# Antibody mutations at a helical face of a streptococcal ESAT-6-like protein

A glutamine, held by three residues of one light-chain loop, stood out in this helical site on the ESAT-6-like protein of Streptococcus. The binder was an antibody Fv. Nothing was tested at the bench; all structures and binding effects were model predictions.

Target sequence: MAEISLSPEQLTSQAAVYSNARDQIEAAIQTVNTANGEMQAHWKGSAFQSYLEQYQQLHGDVVKFQELLSSINQQLVSYANTVSERDTADANSFGFKG

Starting antibody: VH: QVQLQESGPGLVKPSETLSLTCTVSGFSVTNALVHWVRQAPGKGLEWLGVINSNGNTHYNTPFTSRLTISVDTSKNQFSLKLSSVTAADTAVYYCARRDFGAFDHWGQGTLVTVSS VL: EIVLTQSPDFQSVTPKEKVTITCRASQSIWGYLHWYQQKPDQSPKLLIKHASELESGIPSRFSGSGSGTDFTLTINSLEAEDAATYYCQQNYAFPFTFGQGTKLEIK

Predicted starting complex, target first:
């Protein structure tokens, strides 16, 4: 079985993809929440209230998705640290003892 | 490790522009949300604004005509400019990183006094 | 704008006692509420994120609860170093806002 090995720098770069996506999703949610607040101030119809209830039901799923993206980011940073520590241990094994 | 540090002049004259820099390390300015928050002496925290990774800005309502937040990726720096300052703008100014919704790292803060 | 109102503004507390601080939002903010501690001449320090998630490195005597409009920060056995000002903050909608603060002193 072939293994693909990534450098600590490559792992860290890939980790940033997930944290950036999480942040962009959060910004989009904040924009929608701001717009909903403005509409709620000016529109009191039952159709809008039904929309708000449906939108609010998505809250848990959005949080879970953002938590997953954060978890992937954290796991990739942890792997980068593990790879870096292994490389240091290997260098010490090969002759850094004088 | 993640570090943020505010810098700029400690004294600014009324009607002039307050200009601050937040220098960051341990993360990329292109991939992180750094916000500006201030605190007048003896008062609470006040959110000022943010520049998102796509360059869009969001400013607190009282500051929309006076505030400019920008980023310089080559220097790992965020900048804040607040024009037409008065004594009410005297405060400690913080930059803070937002990660997973919350401000998990803050700079030490820099006091700016607006006085003749 | 979403207003966060904390209660109480000030409390003098005996060590080892339980302290409860509340934060009420002027509209539902789901669970997008965070708690910070600020000691004199220091930067704020994150304690609780998303209403109830304890930040890494924060003592387990701190806890948070609530959703929607009503949120609570609890210190179950107050220590002397917990004398500080506490702020809630929402990131549900722009502009982000903080509560007015709750100052805790030790008797």
């Amino acid at each position: 079985m072939a293994e693909i090995s990534l450098s600590p720098e490559q792992l860290t770069s890939q980790a940033a993809v997930y944290s950036n996506a999480r942040d962009q999703i959060e910004a989009a949610i904040q924009t929608v929440n701001t717009a909903n607040g403005e509409m709620q101030a000016h529109w009191k119809g039952s159709a809008f209230q039904s929309y708000l209830e449906q939108y609010q039901q998505l809250h848990g799923d959005v949080v879970k998705f953002q938590e997953l993206l954060s978890s992937i980011n954290q796991q990739l940073v942890s792997y980068a640290n593990t790879v870096s520590e292994r490389d240091t241990a290997d260098a010490n094994s090969f002759g850094f003892k004088g | 490790q993640v570090q943020l540090q505010e810098s700029g002049p400690g004294l600014v004259k009324p009607s002039e522009t307050l200009s601050l820099t937040c220098t960051v390390s341990g993360f990329s300015v292109t991939n992180a949300l750094v916000h500006w928050v201030r605190q007048a002496p003896g008062k609470g925290l006040e959110w000022l604004g943010v520049i998102n990774s796509n360059g869009n800005t969001h400013y607190n309502t009282p500051f929309t005509s006076r505030l400019t937040i920008s980023v310089d990726t080559s220097k790992n720096q965020f900048s804040l400019k607040l024009s037409s300052v008065t004594a009410a703008d005297t405060a400690v100014y913080y930059c803070a990183r937002r990660d997973f919704g919350a401000f998990d790292h803050w700079g030490q803060g820099t006091l700016v006094t607006v006085s003749s | 704008e979403i207003v966060l109102t904390q209660s109480p503004d000030f409390q003098s507390v005996t060590p080892k006692e339980k302290v409860t601080i509340t934060c009420r939002a002027s509209q539902s903010i789901w669970g997008y509420l965070h708690w910070y501690q600020q000691k004199p001449d220091q930067s704020p320090k994150l304690l609780i994120k998303h209403a109830s998630e304890l930040e890494s490195g924060i003592p387990s005597r701190f806890s948070g609860s609530g959703s929607g409009t009503d949120f609570t920060l609890t210190i179950n056995s107050l220590e002397a170093e917990d004398a500080a000002t506490y702020y809630c903050q929402q990131n549900y909608a722009f502009p982000f806002t903080f509560g007015q603060g709750t100052k805790l002193e030790i008797k």

Numbering is sequential along each chain, rather than by an antibody scheme. Residues marked heavy or light belong to the antibody, and all others to the target. The starting antibody served as the first working design.

1. Heavy Phe100 to Thr and heavy Gly101 to Ala altered CDR-H3, where the ring had rested on Gln66 and Glu67 and the glycine had grazed Glu26. The pair was predicted to be tolerated but, bringing no gain, was not kept. The threonine met Arg22, perhaps offsetting the lost ring, while the alanine found no lasting contact.

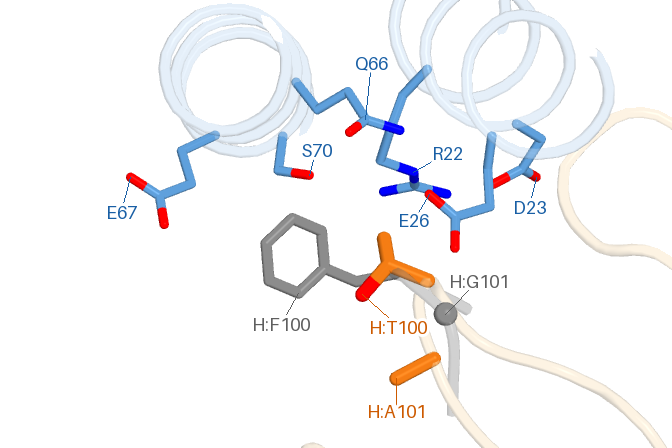
Heavy Phe100 to Thr and Gly101 to Ala near target Arg22, Glu26, Gln66 and Glu67, with old side chains gray, new ones orange and target residues blue. The close-ups each come from a single predicted structure, whose polar contacts are dashed; the text counts only contacts that most of the models share.

2. In CDR-L3, light Tyr92 to Pro replaced a residue whose backbone hydrogen-bonded to Asn33, and light Phe96 to Arg replaced a ring against Gln30. Computed binding went down, and the working design stood. No reliable pose emerged, though proline may have distorted the loop, or arginine's charge may have suited the spot poorly.

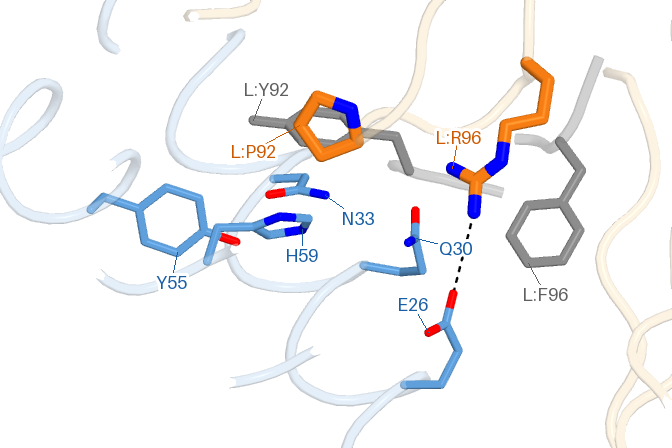
Light Tyr92 to Pro and Phe96 to Arg near target Gln30 and Asn33.

3. Light Ala93 to Pro accompanied light Phe94 to Asn. The alanine had touched Asn33 and Thr34; the phenylalanine had lain against Gln30, its backbone bonded to Thr34. Predicted affinity held level, and neither was retained. The antibody shifted, placing proline on Gly37 and asparagine on Thr34. New heavy-chain packing may have balanced light-chain losses at Glu26, Tyr55 and His59.

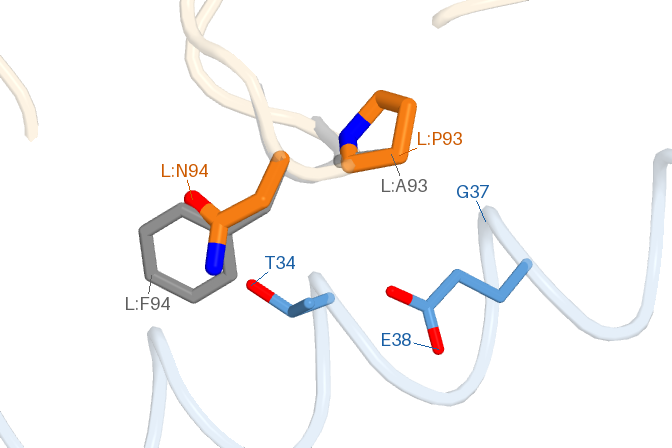
Light Ala93 to Pro and Phe94 to Asn near target Thr34 and Gly37, with the old antibody superposed on the new pose.

4. Heavy Gly101 to Ser added a side chain beside Glu26, and light Phe94 to Tyr added a hydroxyl to the ring on Gln30. Together they were predicted to destabilize the complex and were dropped. The pose was too uncertain to implicate either mutation.

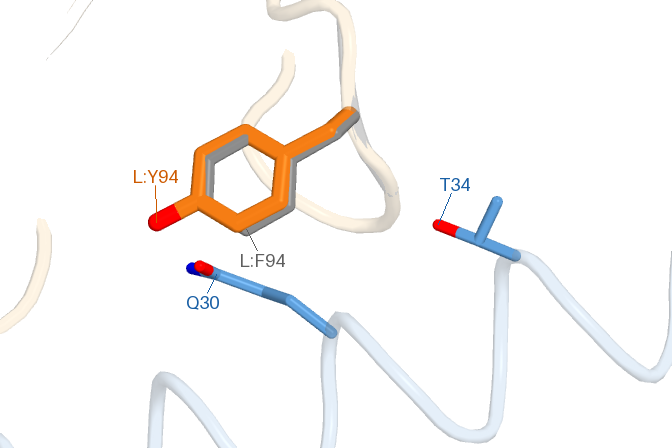
Light Phe94 to Tyr near target Gln30 and Thr34, superposed on the earlier pose.

5. Light Ser28 to Thr changed a CDR-L1 residue with no persistent target contact. Computed binding hardly moved, so serine stayed. Threonine likewise made no steady contact, which probably explained the result. Elsewhere, heavy Arg98 exchanged its Glu26 salt bridge for a hydrogen bond to Gln30.

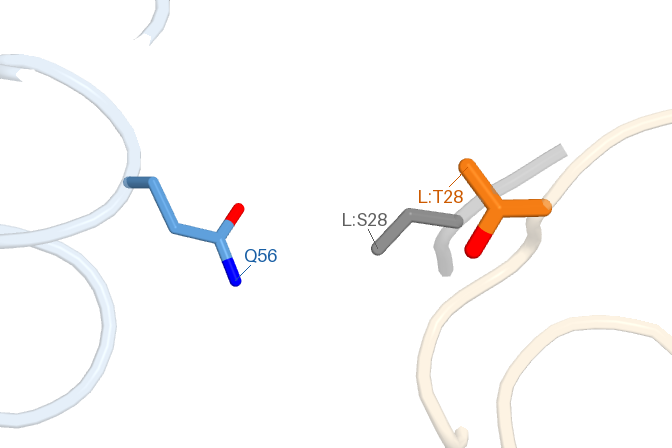
Light Ser28 to Thr, shown with target Gln56.

6. Light Trp30 to Tyr altered the ring covering Tyr55, Gln56 and His59, and light Phe96 to His altered one against Gln30. This candidate was predicted to be tolerated, without displacing the working design. Tyrosine hydrogen-bonded to Gln56 and histidine to Gln30, so polar bonds may have compensated for narrower aromatic coverage.

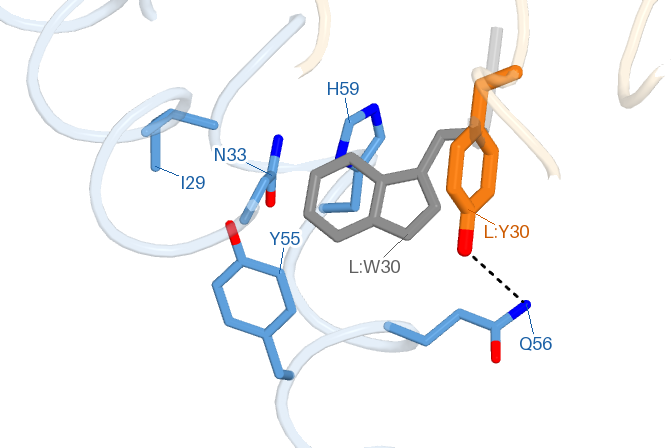
Light Trp30 to Tyr near target Tyr55, Gln56 and His59.

7. Heavy Asn31 to Asp put a charge on the CDR-H1 residue touching Ala16, alongside light Phe94 to Tyr at Gln30. Predicted affinity was about unchanged, and neither was adopted. With no dependable pose, this only hinted that tyrosine had not been the sole cause of candidate 4's decline.

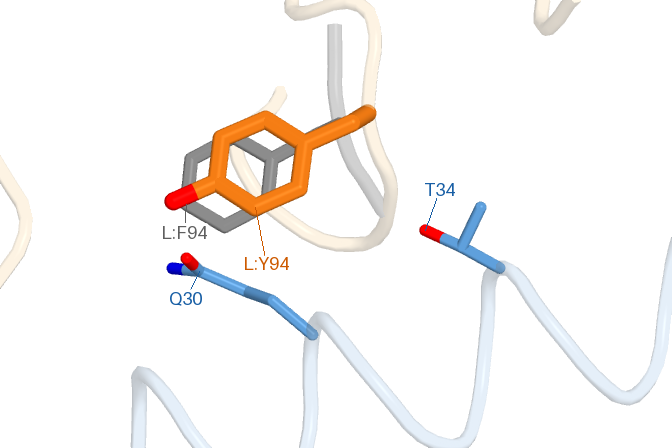
Light Phe94 to Tyr beside target Gln30 and Thr34.

8. Light Trp30 to His shrank the ring over Tyr55, Gln56 and His59, while light Ala93 to His enlarged the residue against Asn33 and Thr34. The combination was predicted to be damaging and was discarded. Its contacts could not be trusted, but lost surface and crowding were both plausible causes.

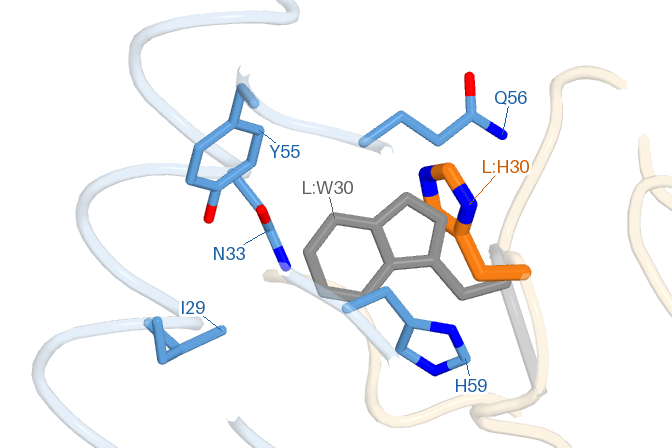
Light Trp30 to His near target Tyr55, Gln56 and His59, superposed on the earlier pose.

9. Heavy Leu33 to His changed a CDR-H1 residue against Asp23, and light Phe94 to Trp enlarged the ring on Gln30. Predicted affinity rose sharply, making this the working design. Histidine stayed on Asp23, tryptophan kept the old contacts and added a hydrogen bond to Thr31, and heavy Phe100 reached Arg22. A polar neighbor may have suited the aspartate better, and the indole offered a donor that phenylalanine lacks, but neither mutation was tested alone.

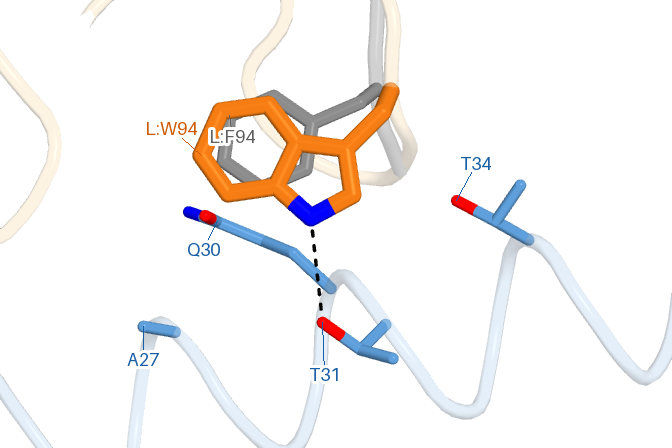
Light Phe94 to Trp near target Ala27, Gln30, Thr31 and Thr34.

10. Heavy Asn31 to Leu replaced an amide that now only brushed Ala16 and Asn20. The mutation was predicted to be advantageous and was carried forward. Leucine settled against both residues, probably because its branched hydrocarbon covered this patch of helix without burying an unpaired polar group.

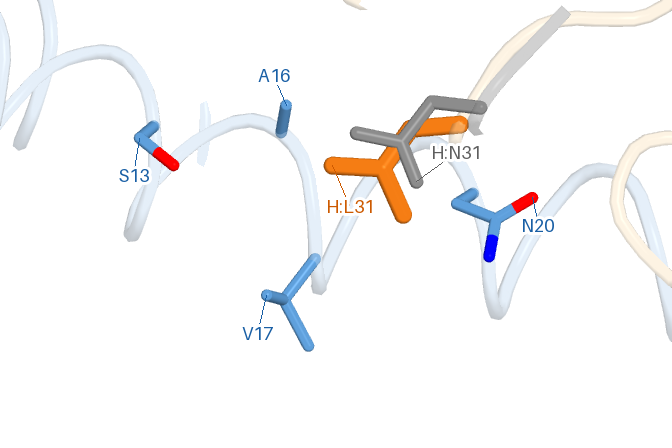
Heavy Asn31 to Leu near target Ala16, Val17 and Asn20.

11. Heavy Leu31 to Gln changed that same contact, while light Tyr32 to Val removed a ring that touched Ile29 and hydrogen-bonded to His59. Computed binding went down, and both were rejected. Glutamine held only Ala16, valine made no stable contact, and heavy Ser53 lost its bonds to Asn20 and Gln24. Losses on either chain could have been responsible.

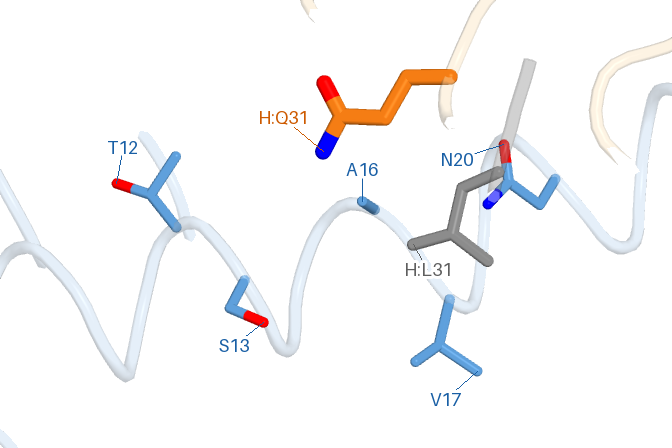
Heavy Leu31 to Gln near target Ala16 and Asn20.

12. Heavy His33 to Met, at Asp23, was paired with light Trp94 to Tyr, where tryptophan had spanned Ala27, Gln30 and Thr31. Predicted affinity stayed similar, leaving the working design in place. Methionine stretched across Asp23, Gln24 and Ala27, and tyrosine hydrogen-bonded to Gln30. These gains may have offset losses that included the Thr31 bond and heavy Arg98's salt bridge.

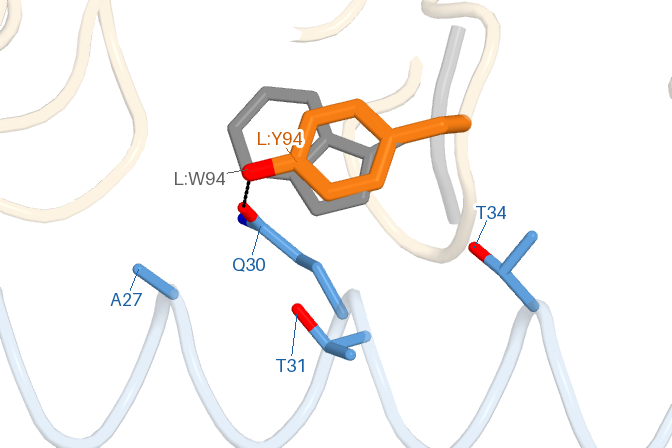
Light Trp94 to Tyr near target Ala27, Gln30 and Thr31.

13. Heavy Leu31 to Thr shortened the side chain on Ala16 and Asn20, and light Ala93 to Leu lengthened the one on Asn33 and Thr34. Predicted affinity fell steeply, and the pair was abandoned. No trustworthy pose explained why. Reduced heavy-chain packing was possible, as was crowding at light 93, which candidate 8 had also made bulky.

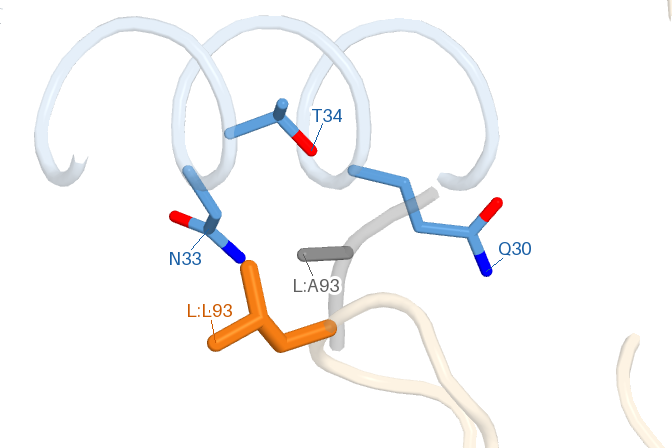
Light Ala93 to Leu near target Gln30, Asn33 and Thr34.

14. Heavy Arg98 to Gln removed the CDR-H3 salt bridge to Glu26, and light Trp94 to Tyr again replaced the ring over Ala27, Gln30 and Thr31. The pair was predicted to stabilize the complex and entered the working design. Glutamine only skimmed Asp23 and Glu26, while tyrosine bonded to Gln30. Heavy His33 gained packing on Gln24, and light Tyr32 traded Ile29 for Glu26. The salt bridge may not have repaid the cost of stripping water from arginine, although neither mutation's share was isolated.

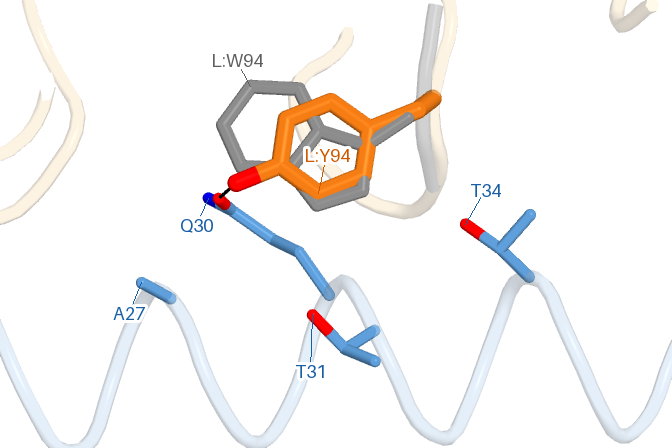
Light Trp94 to Tyr beside target Gln30, Thr31 and Thr34.

15. Heavy Gln98 to Glu turned the amide bordering Asp23 and Glu26 into an acid. This was predicted to be damaging, so glutamine remained. The carboxylate sat close to Asp23, and heavy His33 lost its hold on Asn20 and Gln24. Because the two side chains are nearly identical in shape, charge repulsion was the likely cause.

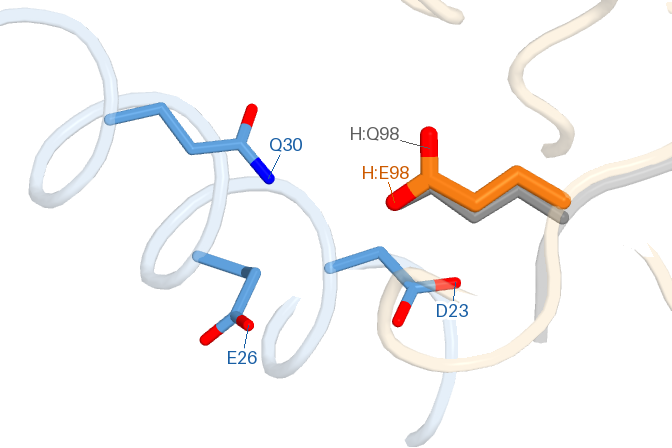
Heavy Gln98 to Glu near target Asp23 and Glu26.

16. Heavy His33 to Ser removed a ring that bonded to Asn20 and lay against Asp23 and Gln24; light Phe96 to Ser removed another from Gln30. Predicted affinity fell, and neither was kept. Neither serine held the target steadily, and hydrogen bonds from light Asn91 to Glu26 and light Tyr94 to Gln30 vanished. The rings had probably both filled space and supported their neighbors.

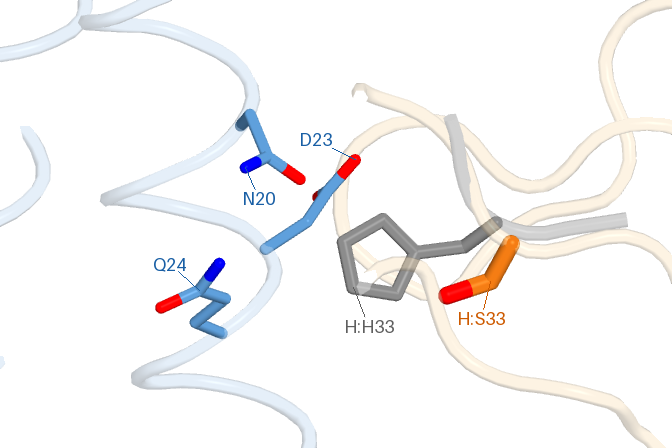
Heavy His33 to Ser near target Asn20, Asp23 and Gln24.

Candidate 14 was the best overall, with computed binding far above the start and a confidently modelled interface. It carried heavy Asn31 to Leu, heavy Leu33 to His, heavy Arg98 to Gln and light Phe94 to Tyr.

Final antibody: VH: QVQLQESGPGLVKPSETLSLTCTVSGFSVTLAHVHWVRQAPGKGLEWLGVINSNGNTHYNTPFTSRLTISVDTSKNQFSLKLSSVTAADTAVYYCARQDFGAFDHWGQGTLVTVSS VL: EIVLTQSPDFQSVTPKEKVTITCRASQSIWGYLHWYQQKPDQSPKLLIKHASELESGIPSRFSGSGSGTDFTLTINSLEAEDAATYYCQQNYAYPFTFGQGTKLEIK

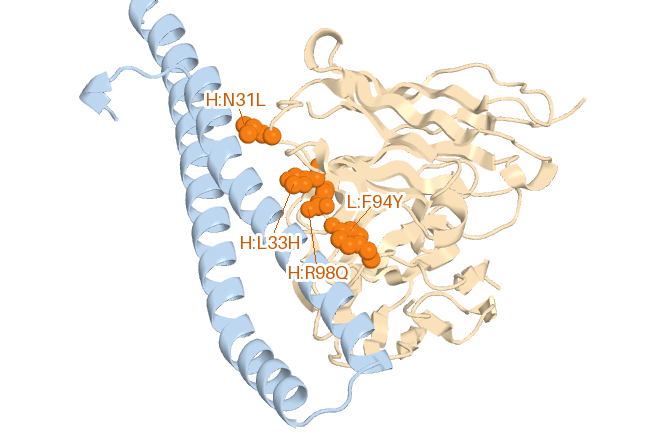
The whole final complex, with the target pale blue, the antibody pale orange and side chains differing from the start as orange spheres.

On the heavy chain, the predictions favored hydrophobic leucine at 31, covering Ala16, Val17 and Asn20, and a residue at 33 long enough to reach Asp23 and Gln24, such as histidine. Neutral glutamine suited 98, while heavy Asp99 paired with Arg22 and heavy Phe100 spanned Arg22, Glu26 and Gln66.

On the light chain, they favored aromatic rings at 30 and 32 against His59, and at 94 and 96 around Gln30. Tryptophan or tyrosine supplied a hydrogen bond at light 94, though tyrosine's value appeared to depend on its accompanying mutations. Backbone bonds from light 91, 92 and 94 fastened that loop to the helix.

The clearest thing to avoid was an acid at heavy 98. Paired mutations also argued, less directly, against bulk at light 93, proline at light 92, arginine at light 96, and small residues in place of the rings at heavy 33, light 32 and light 96.